# Binder variants against a SAF domain-containing protein from Micrococcales

Target, a SAF domain-containing protein (possibly one domain of it): MHVGPTTSEAESQRLRRSLFVVKDVRAGEEITAENVRSIRPAGGLEPRYLDVVLGRTFAKDVERGTPLSWDLV

Starting binder, an 82-residue minibinder: QQQRRRLRELLKRLYEAYDKGDKKEAKEALKEFPEEPESTKDKRLERRALMLVNLFIDDAEDPEDKAEFEQMYERLKRLISQ

Here is the predicted structure of the unmutated complex.
């Protein structure tokens, strides 16, 4: 069974994924899987923090396309 | 810079296409993005454009669309440098 090329591609995608705000949101709005996604490229919080931030609220108004950072939570 | 302006225009078209669910428009915009010798030097703008193409990838239901957007992502990444 050969899995080498698929494994290499998955590792590349994982190294480049991070959390992004994907919809315009206002301060106080709940962080959900619909407004924050684990997606390429790098630049936001690591994907493992998605479960940490879900259910919290945004600290600021955030424009869609912004990488998620702790300052926004 | 000329490449930065073109990337801003691409981003606008991609946002509009995404809001409409218009994958054809998104693909057309990405195919039309010119090969320029200059980097944009605007990493915030570059990151947003790359992220938006990844929204099309993640949302694609058709494997052929997904593969096509993946190729477009890799091409765009090379053109705008990280």
């Amino acid at each position: 069974m050969h899995v080498g090329p698929t494994t290499s591609e998955a590792e590349s995608q994982r190294l480049r994924r991070s959390l992004f705000v994907v919809k315009d949101v206002r301060a106080g709005e709940e962080i959900t899987a619909e407004n924050v996604r684990s997606i390429r490229p790098a630049g936001g919080l690591e994907p493992r923090y998605l479960d940490v931030v879900l259910g919290r609220t945004f600290a600021k108004d955030v424009e869609r396309g912004t990488p998620l950072s702790w300052d926004l939570v | 810079q000329q490449q930065r302006r073109r990337l801003r225009e691409l981003l606008k078209r991609l946002y509009e296409a995404y809001d409409k669910g218009d994958k054809k428009e998104a693909k057309e915009a990405l195919k039309e993005f010119p090969e320029e010798p200059e980097s944009t030097k605007d990493k915030r703008l570059e990151r947003r454009a790359l992220m938006l193409v990844n929204l099309f990838i993640d949302d694609a239901e058709d494997p052929e669309d997904k593969a096509e957007f993946e190729q477009m992502y890799e091409r765009l990444k090379r053109l705008i440098s990280q």

Every structure and binding outcome here came from computation, not from experimental measurement.

## K77Y

The K77Y variant was predicted to be a far stronger binder than the starting design. Lys77, in the binder's helix 4, had made no lasting contact, whereas tyrosine lay against target Arg14. Binder Tyr73 and Glu74 also engaged Arg14, although binder Arg47 lost its hold on target Pro41 and Ala42. An aromatic ring probably suits an arginine neighbor better than another positive charge does. This variant became the template, the best design so far and the base for further changes.

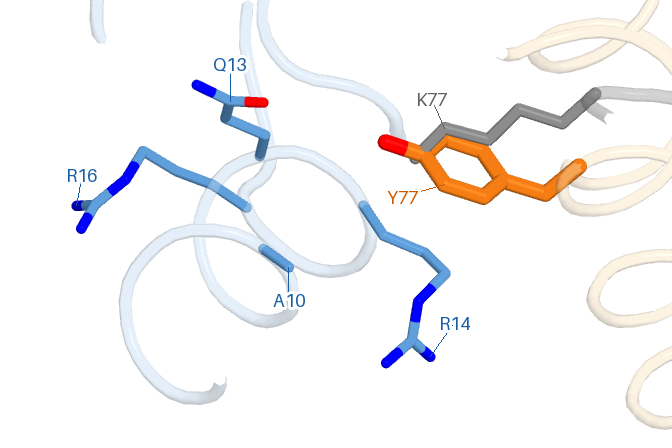
K77Y beside target Ala10, Gln13, Arg14 and Arg16, with the old side chain gray, the new one orange and target residues blue. These views use one predicted model apiece and draw its polar contacts as dashes; the text counts only contacts that most of the models share.

## Y15Q and Y77F

Together, Y15Q and Y77F were thought to leave the binder less able to bind the target. In the binder's helix 1, Tyr15 had rested against target Arg64 and hydrogen-bonded to its backbone. Glutamine only grazed that residue, and binder Asp19 lost its salt bridge to it. Phe77 kept the contact with target Arg14 and added Leu15 and Pro41. The weakened grip on Arg64 was a plausible cause, though the pair could not establish that. Neither change was kept.

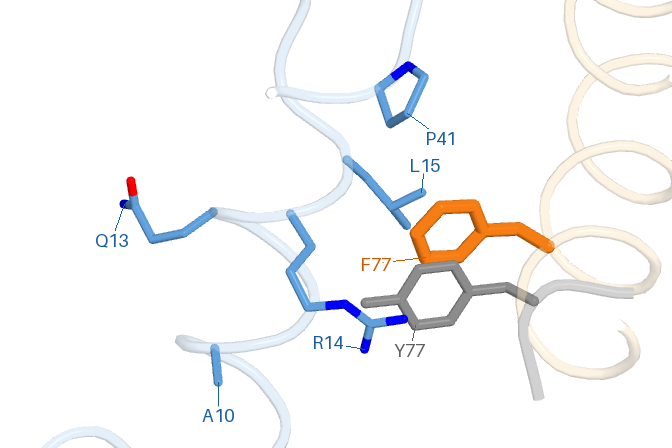
Y77F with target Ala10, Gln13, Arg14, Leu15 and Pro41.

## N54S and D59E

With N54S and D59E in the binder's helix 3, the computed verdict was that binding worsened. Asn54 had touched target Ile39 and Arg40, hydrogen-bonding to both the backbone and side chain of Arg40. The shorter serine kept only the Ile39 contact and the backbone bond. Glu59 preserved the salt bridge that aspartate had made with target Arg37. Neither change could be blamed individually, and the template stood.

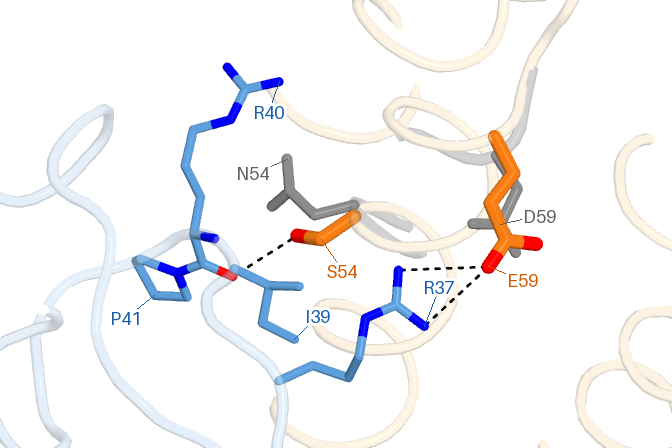
N54S and D59E near target Arg37, Ile39, Arg40 and Pro41.

## M51R

Modeling suggested that, upon M51R, the binder lost a great deal of affinity. Met51, in helix 3, had nestled among target Phe20, Val22, Ile39 and Gly65. With arginine there, the binder could not be placed reliably, so its new contacts were unknown. Burying a charge against this hydrophobic patch was probably costly. Methionine stayed.

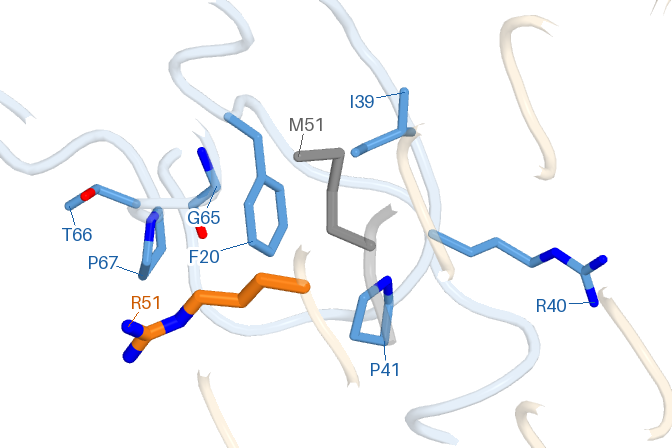
M51R with target Phe20, Ile39, Pro41 and Gly65.

## Y77D

What Y77D produced in the model was much weaker binding. Like tyrosine, aspartate touched target Arg14, and it even added a salt bridge, but binder Glu74 stopped resting against that arginine. Opposite charges are an appealing match, yet an exposed ion pair competes with water and apparently could not replace a broad ring. Tyr77 remained.

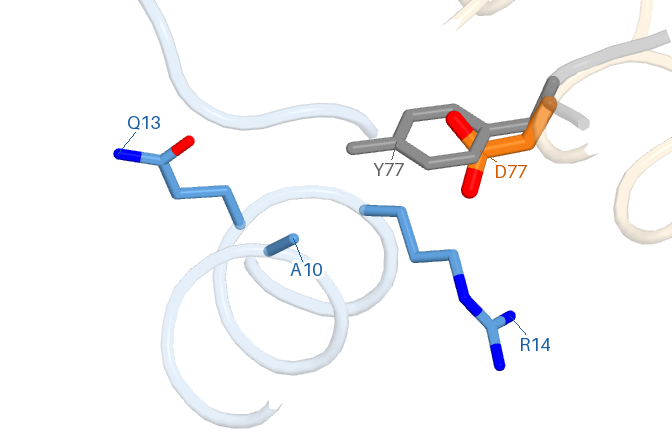
Y77D beside target Ala10, Gln13 and Arg14.

## I57Y

With I57Y, affinity for the target was expected to decrease. Ile57, in the binder's helix 3, had only brushed target Arg40, and tyrosine did no more than brush Arg17 and Arg40. Meanwhile, binder Asn54 lost its bond to the Arg40 side chain, and binder Met51 lost touch with target Val22. The extra bulk may have unsettled useful contacts without supplying its own. The change was dropped.

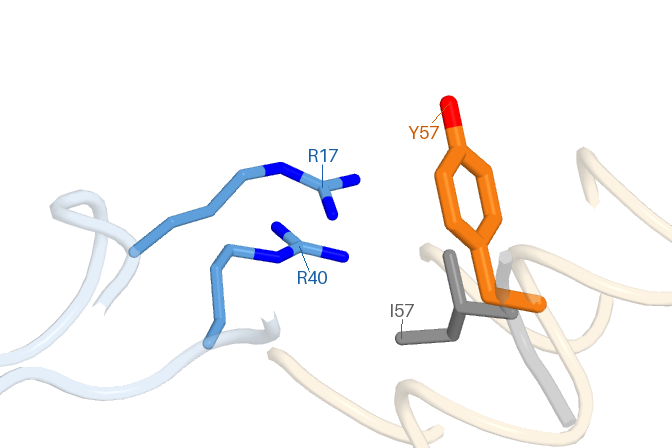
I57Y near target Arg17 and Arg40.

## Y15W

The Y15W variant was a stronger predicted binder than the template. Tryptophan still lay against target Arg64 but gave up tyrosine's hydrogen bond to that residue's backbone. Its larger ring system may have covered the arginine better, which would make aromatic surface more valuable here than the bond. Trp15 joined Tyr77 in the template.

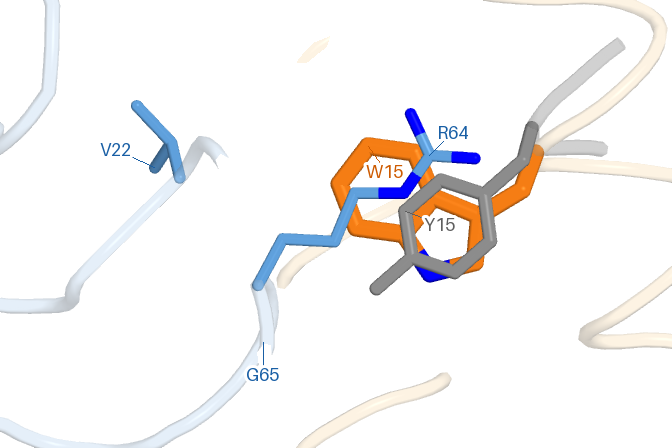
Y15W with target Val22, Arg64 and Gly65.

## I57P

I57P was thought to make the binder less able to bind. The faint contact between binder Ile57 and target Arg40 disappeared, as did the salt bridge from neighboring Asp58 to target Arg17. Proline lacks the backbone NH that a helix needs, so it may have distorted helix 3. Isoleucine was retained.

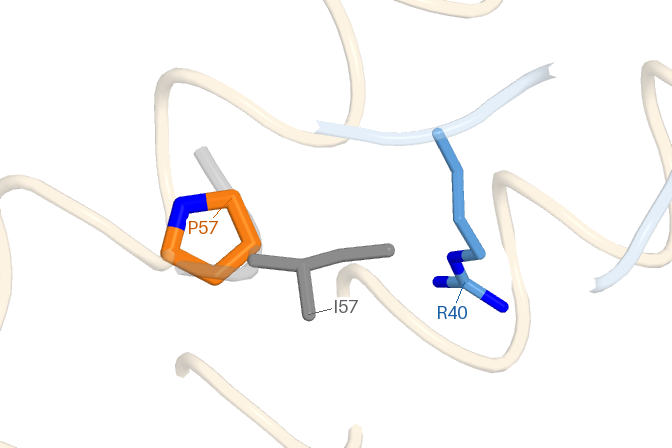
I57P beside target Arg40.

## D19E and R47Y

For D19E with R47Y, the modeled verdict was poorer binding. Binder Glu19 maintained aspartate's salt bridge with target Arg64. In helix 3, Arg47 had lain against target Phe20 and Pro41, whereas tyrosine only skimmed these residues, Gln13 and Ala42. A rigid ring may follow this surface less well than a long, flexible chain, although R47Y was not tested alone. The template was unchanged.

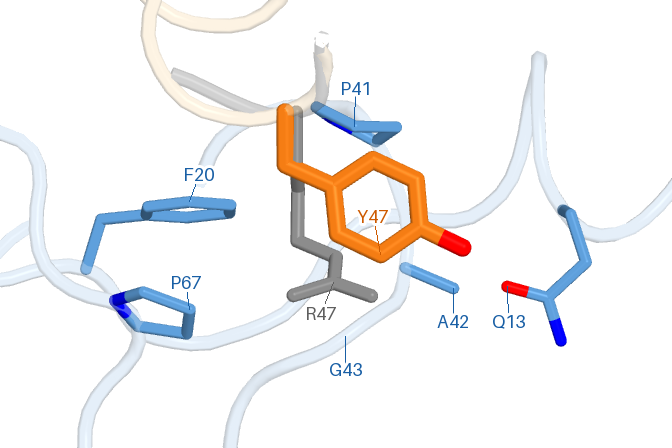
R47Y with target Gln13, Phe20, Pro41 and Ala42.

## R48L and L55F

Modeling suggested that R48L and L55F, both in helix 3, together cost the binder much of its affinity. Leu48 still touched target Gly65 but lacked arginine's salt bridge to Glu63 and hydrogen bond to Thr66. Phe55 met the same target residues as leucine had (Val22, Arg37 and Ile39), while binder Met51 lost contact with Gly65. Poorly fitting side chains on either side of Met51 might have shifted the helix, but the contacts did not settle the cause. Both changes were discarded.

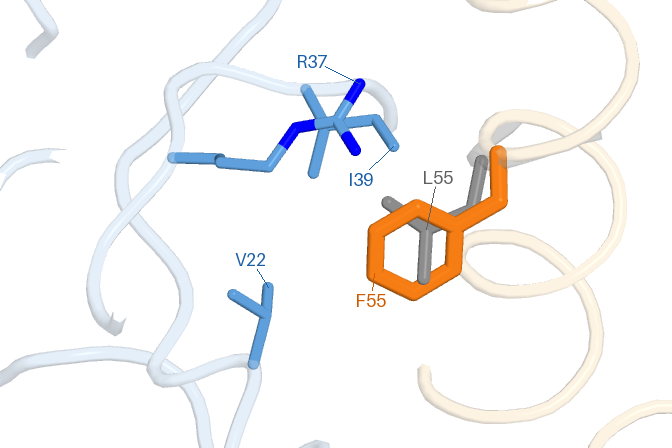
L55F against target Val22, Arg37 and Ile39.

## D59E

On its own, D59E produced unaltered binding in the model. Either acid formed the salt bridge with target Arg37, whose flexible side chain could presumably accommodate the extra methylene. This made D59E an unlikely sole cause of the earlier loss alongside N54S. The template kept Asp59.

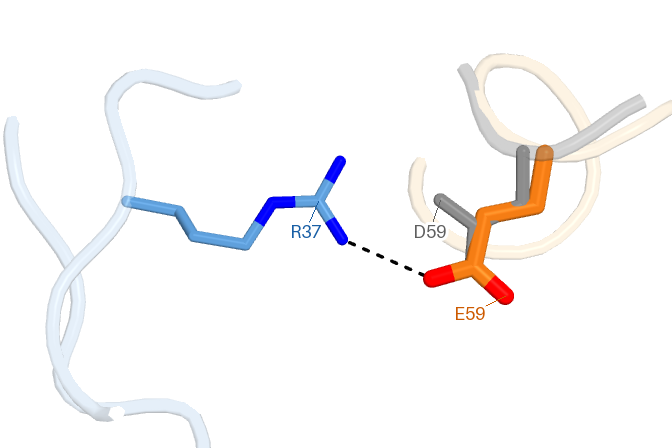
D59E beside target Arg37.

## Y77F

With Y77F alone, affinity was expected to stay about the same. In this template, Tyr77 lay against target Arg14 and hydrogen-bonded to the backbone of Ala10. Phenylalanine lost that bond but touched both residues, suggesting that the ring mattered more than the hydroxyl. The result also pointed toward Y15Q in the earlier pairing, although the template had since changed. Tyr77 stayed.

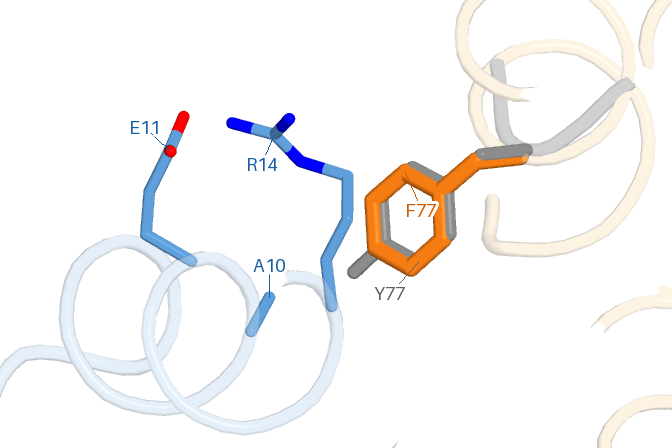
Y77F with target Ala10, Glu11 and Arg14.

## E70V and Y73S

The variant carrying E70V and Y73S in helix 4 was predicted to be a weaker binder than the template. Glu70 had formed a salt bridge with target Arg40, while Tyr73 had spanned Arg14 and Arg40 and bonded to the Arg14 backbone. Neither replacement held a contact. Binder Glu74 also lost its salt bridge to Arg14, and binder Asn54 its bond to the Arg40 side chain. The pair seemed to dismantle a network around these arginines, and it was not kept.

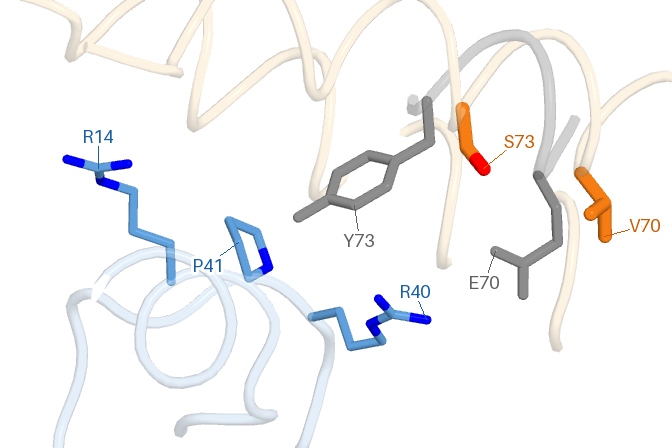
E70V and Y73S near target Arg14, Arg40 and Pro41.

## R44K and R48A

R44K and R48A were thought to leave the binder better able to bind the target. In helix 3, Arg44 had no persistent partner in this template, whereas lysine reached target Thr66. Ala48 stayed against target Gly65 but gave up arginine's polar links to Glu63 and Thr66, and binder Arg47 gained a contact with target Gly43.

A small residue may have let the helix settle against the target's loop, though the credit belonged to the pair. Since Arg48's polar links proved dispensable here, their loss alone was a poor explanation for the R48L and L55F result. Both Lys44 and Ala48 entered the template.

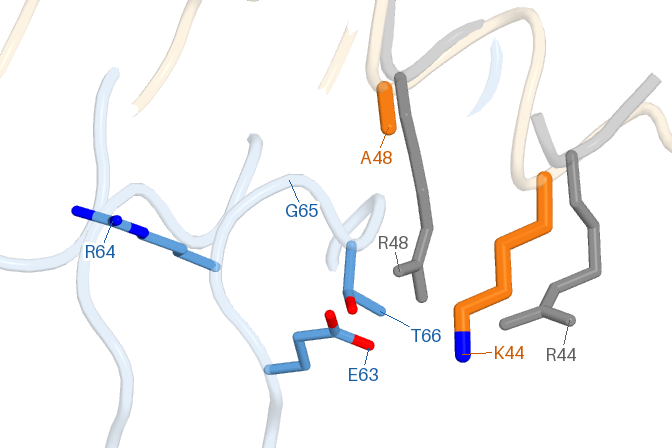
R44K and R48A beside target Glu63, Arg64, Gly65 and Thr66.

## E9Q and N54S

The computed verdict on E9Q with N54S was that binding held steady. Position 9, in the binder's helix 1, had no regular target contact with either residue. Ser54 again lost the bond to the side chain of target Arg40, and binder Lys44 slipped off target Thr66. This time, however, serine stayed against both Ile39 and Arg40 while keeping the backbone bond, which may explain why it was tolerated. Neither change was carried forward.

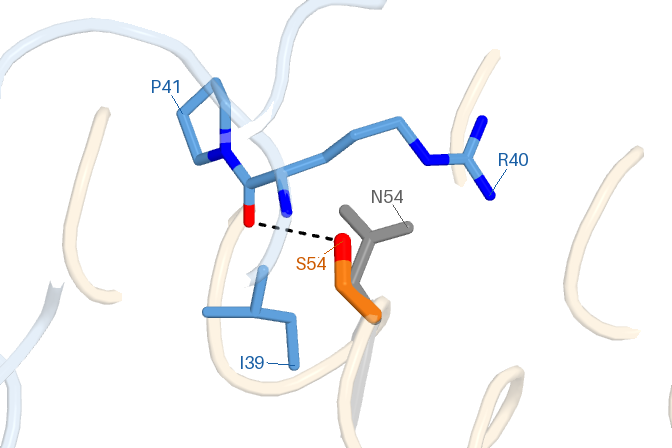
N54S with target Ile39, Arg40 and Pro41.

## L50Q and L55I

Modeling suggested that, upon L50Q and L55I in helix 3, the binder lost affinity sharply. Gln50 still met target Pro41, but brought a polar amide to a nonpolar ring. Ile55 kept leucine's contact with target Ile39 and lost the one with Arg37. Other losses included the salt bridge from binder Glu70 to target Arg40. Added polarity, isoleucine's branching near the backbone, or both may have spoiled the fit. Both leucines remained.

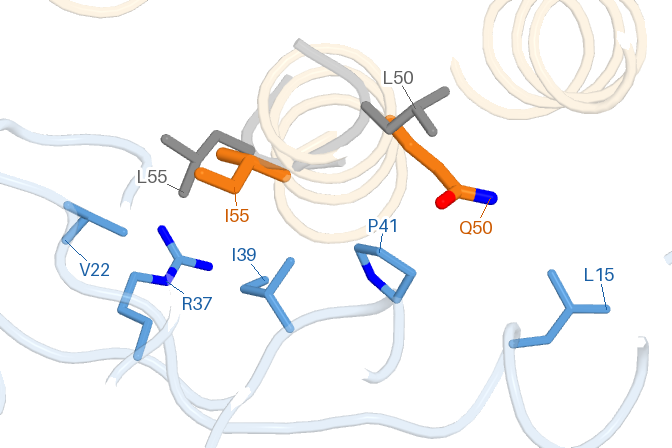
L50Q and L55I with target Val22, Arg37, Ile39 and Pro41.

## R47N and I57W

What R47N and I57W produced together was far weaker predicted binding. Binder Arg47 had stretched across target Phe20, Pro41, Gly43 and Pro67, while the shorter asparagine reached only Phe20 and Pro41. Trp57 lost even isoleucine's light touch on target Arg40, and binder Asp58 swapped its salt bridge from target Arg17 to Arg37. Both positions had featured in earlier losses, so either change could have contributed. The template stood.

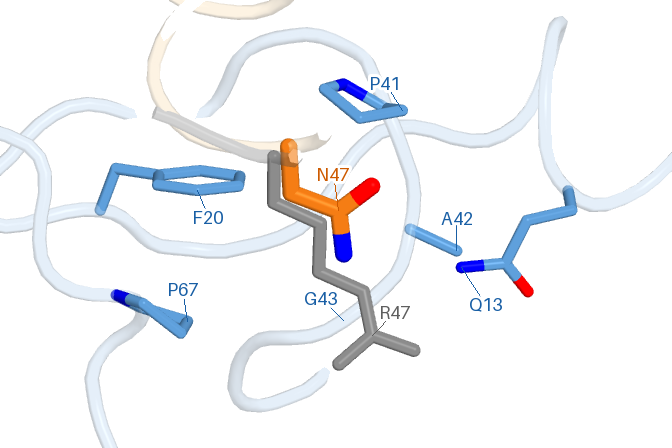
R47N with target Phe20, Pro41, Gly43 and Pro67.

## The final design

The best design carried K77Y, Y15W, R44K and R48A. It was predicted to bind far better than the starting design, with a confidently modeled interface.

Final sequence: QQQRRRLRELLKRLWEAYDKGDKKEAKEALKEFPEEPESTKDKKLERAALMLVNLFIDDAEDPEDKAEFEQMYERLYRLISQ

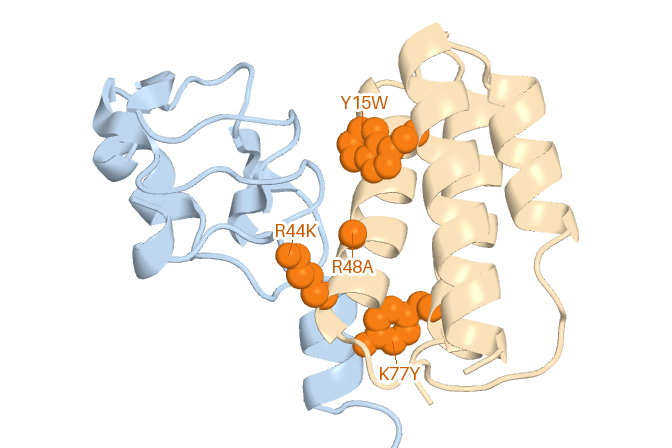
The final complex, with the target pale blue, the binder pale orange and side chains that differ from the start shown as orange spheres.

## What this target wants from a binder

The predictions favored a nonpolar center on the binder's helix 3, with Met51 against target Phe20, Val22 and Ile39, Leu50 against Pro41, and Leu55 against Arg37 and Ile39. Beside it, they favored the long Arg47 across target Phe20 and nearby loop residues, and the pairing of Lys44 with a small Ala48 at target Thr66 and Gly65.

At the flanks, the models preferred aromatic rings against target arginines: tryptophan at binder position 15 for Arg64, and tyrosine or phenylalanine at 77 for Arg14. Binder Tyr73 spanned Arg14 and Arg40, while Asn54 hydrogen-bonded to Arg40, a role that serine filled in only one of its pairings. Binder acids completed the interface, with Asp19 meeting target Arg64, Asp58 meeting Arg17, either acid at 59 meeting Arg37, Glu70 meeting Arg40 and Glu74 meeting Arg14.

The predictions argued most clearly against arginine at binder position 51, a charged residue in place of the ring at 77, and tyrosine or proline at 57. Paired changes also counseled caution about losing the ring at 15, replacing Arg47 or the central leucines, and removing Glu70 and Tyr73 together. Overall, well-fitted side chains appeared to matter more than any individual hydrogen bond or salt bridge.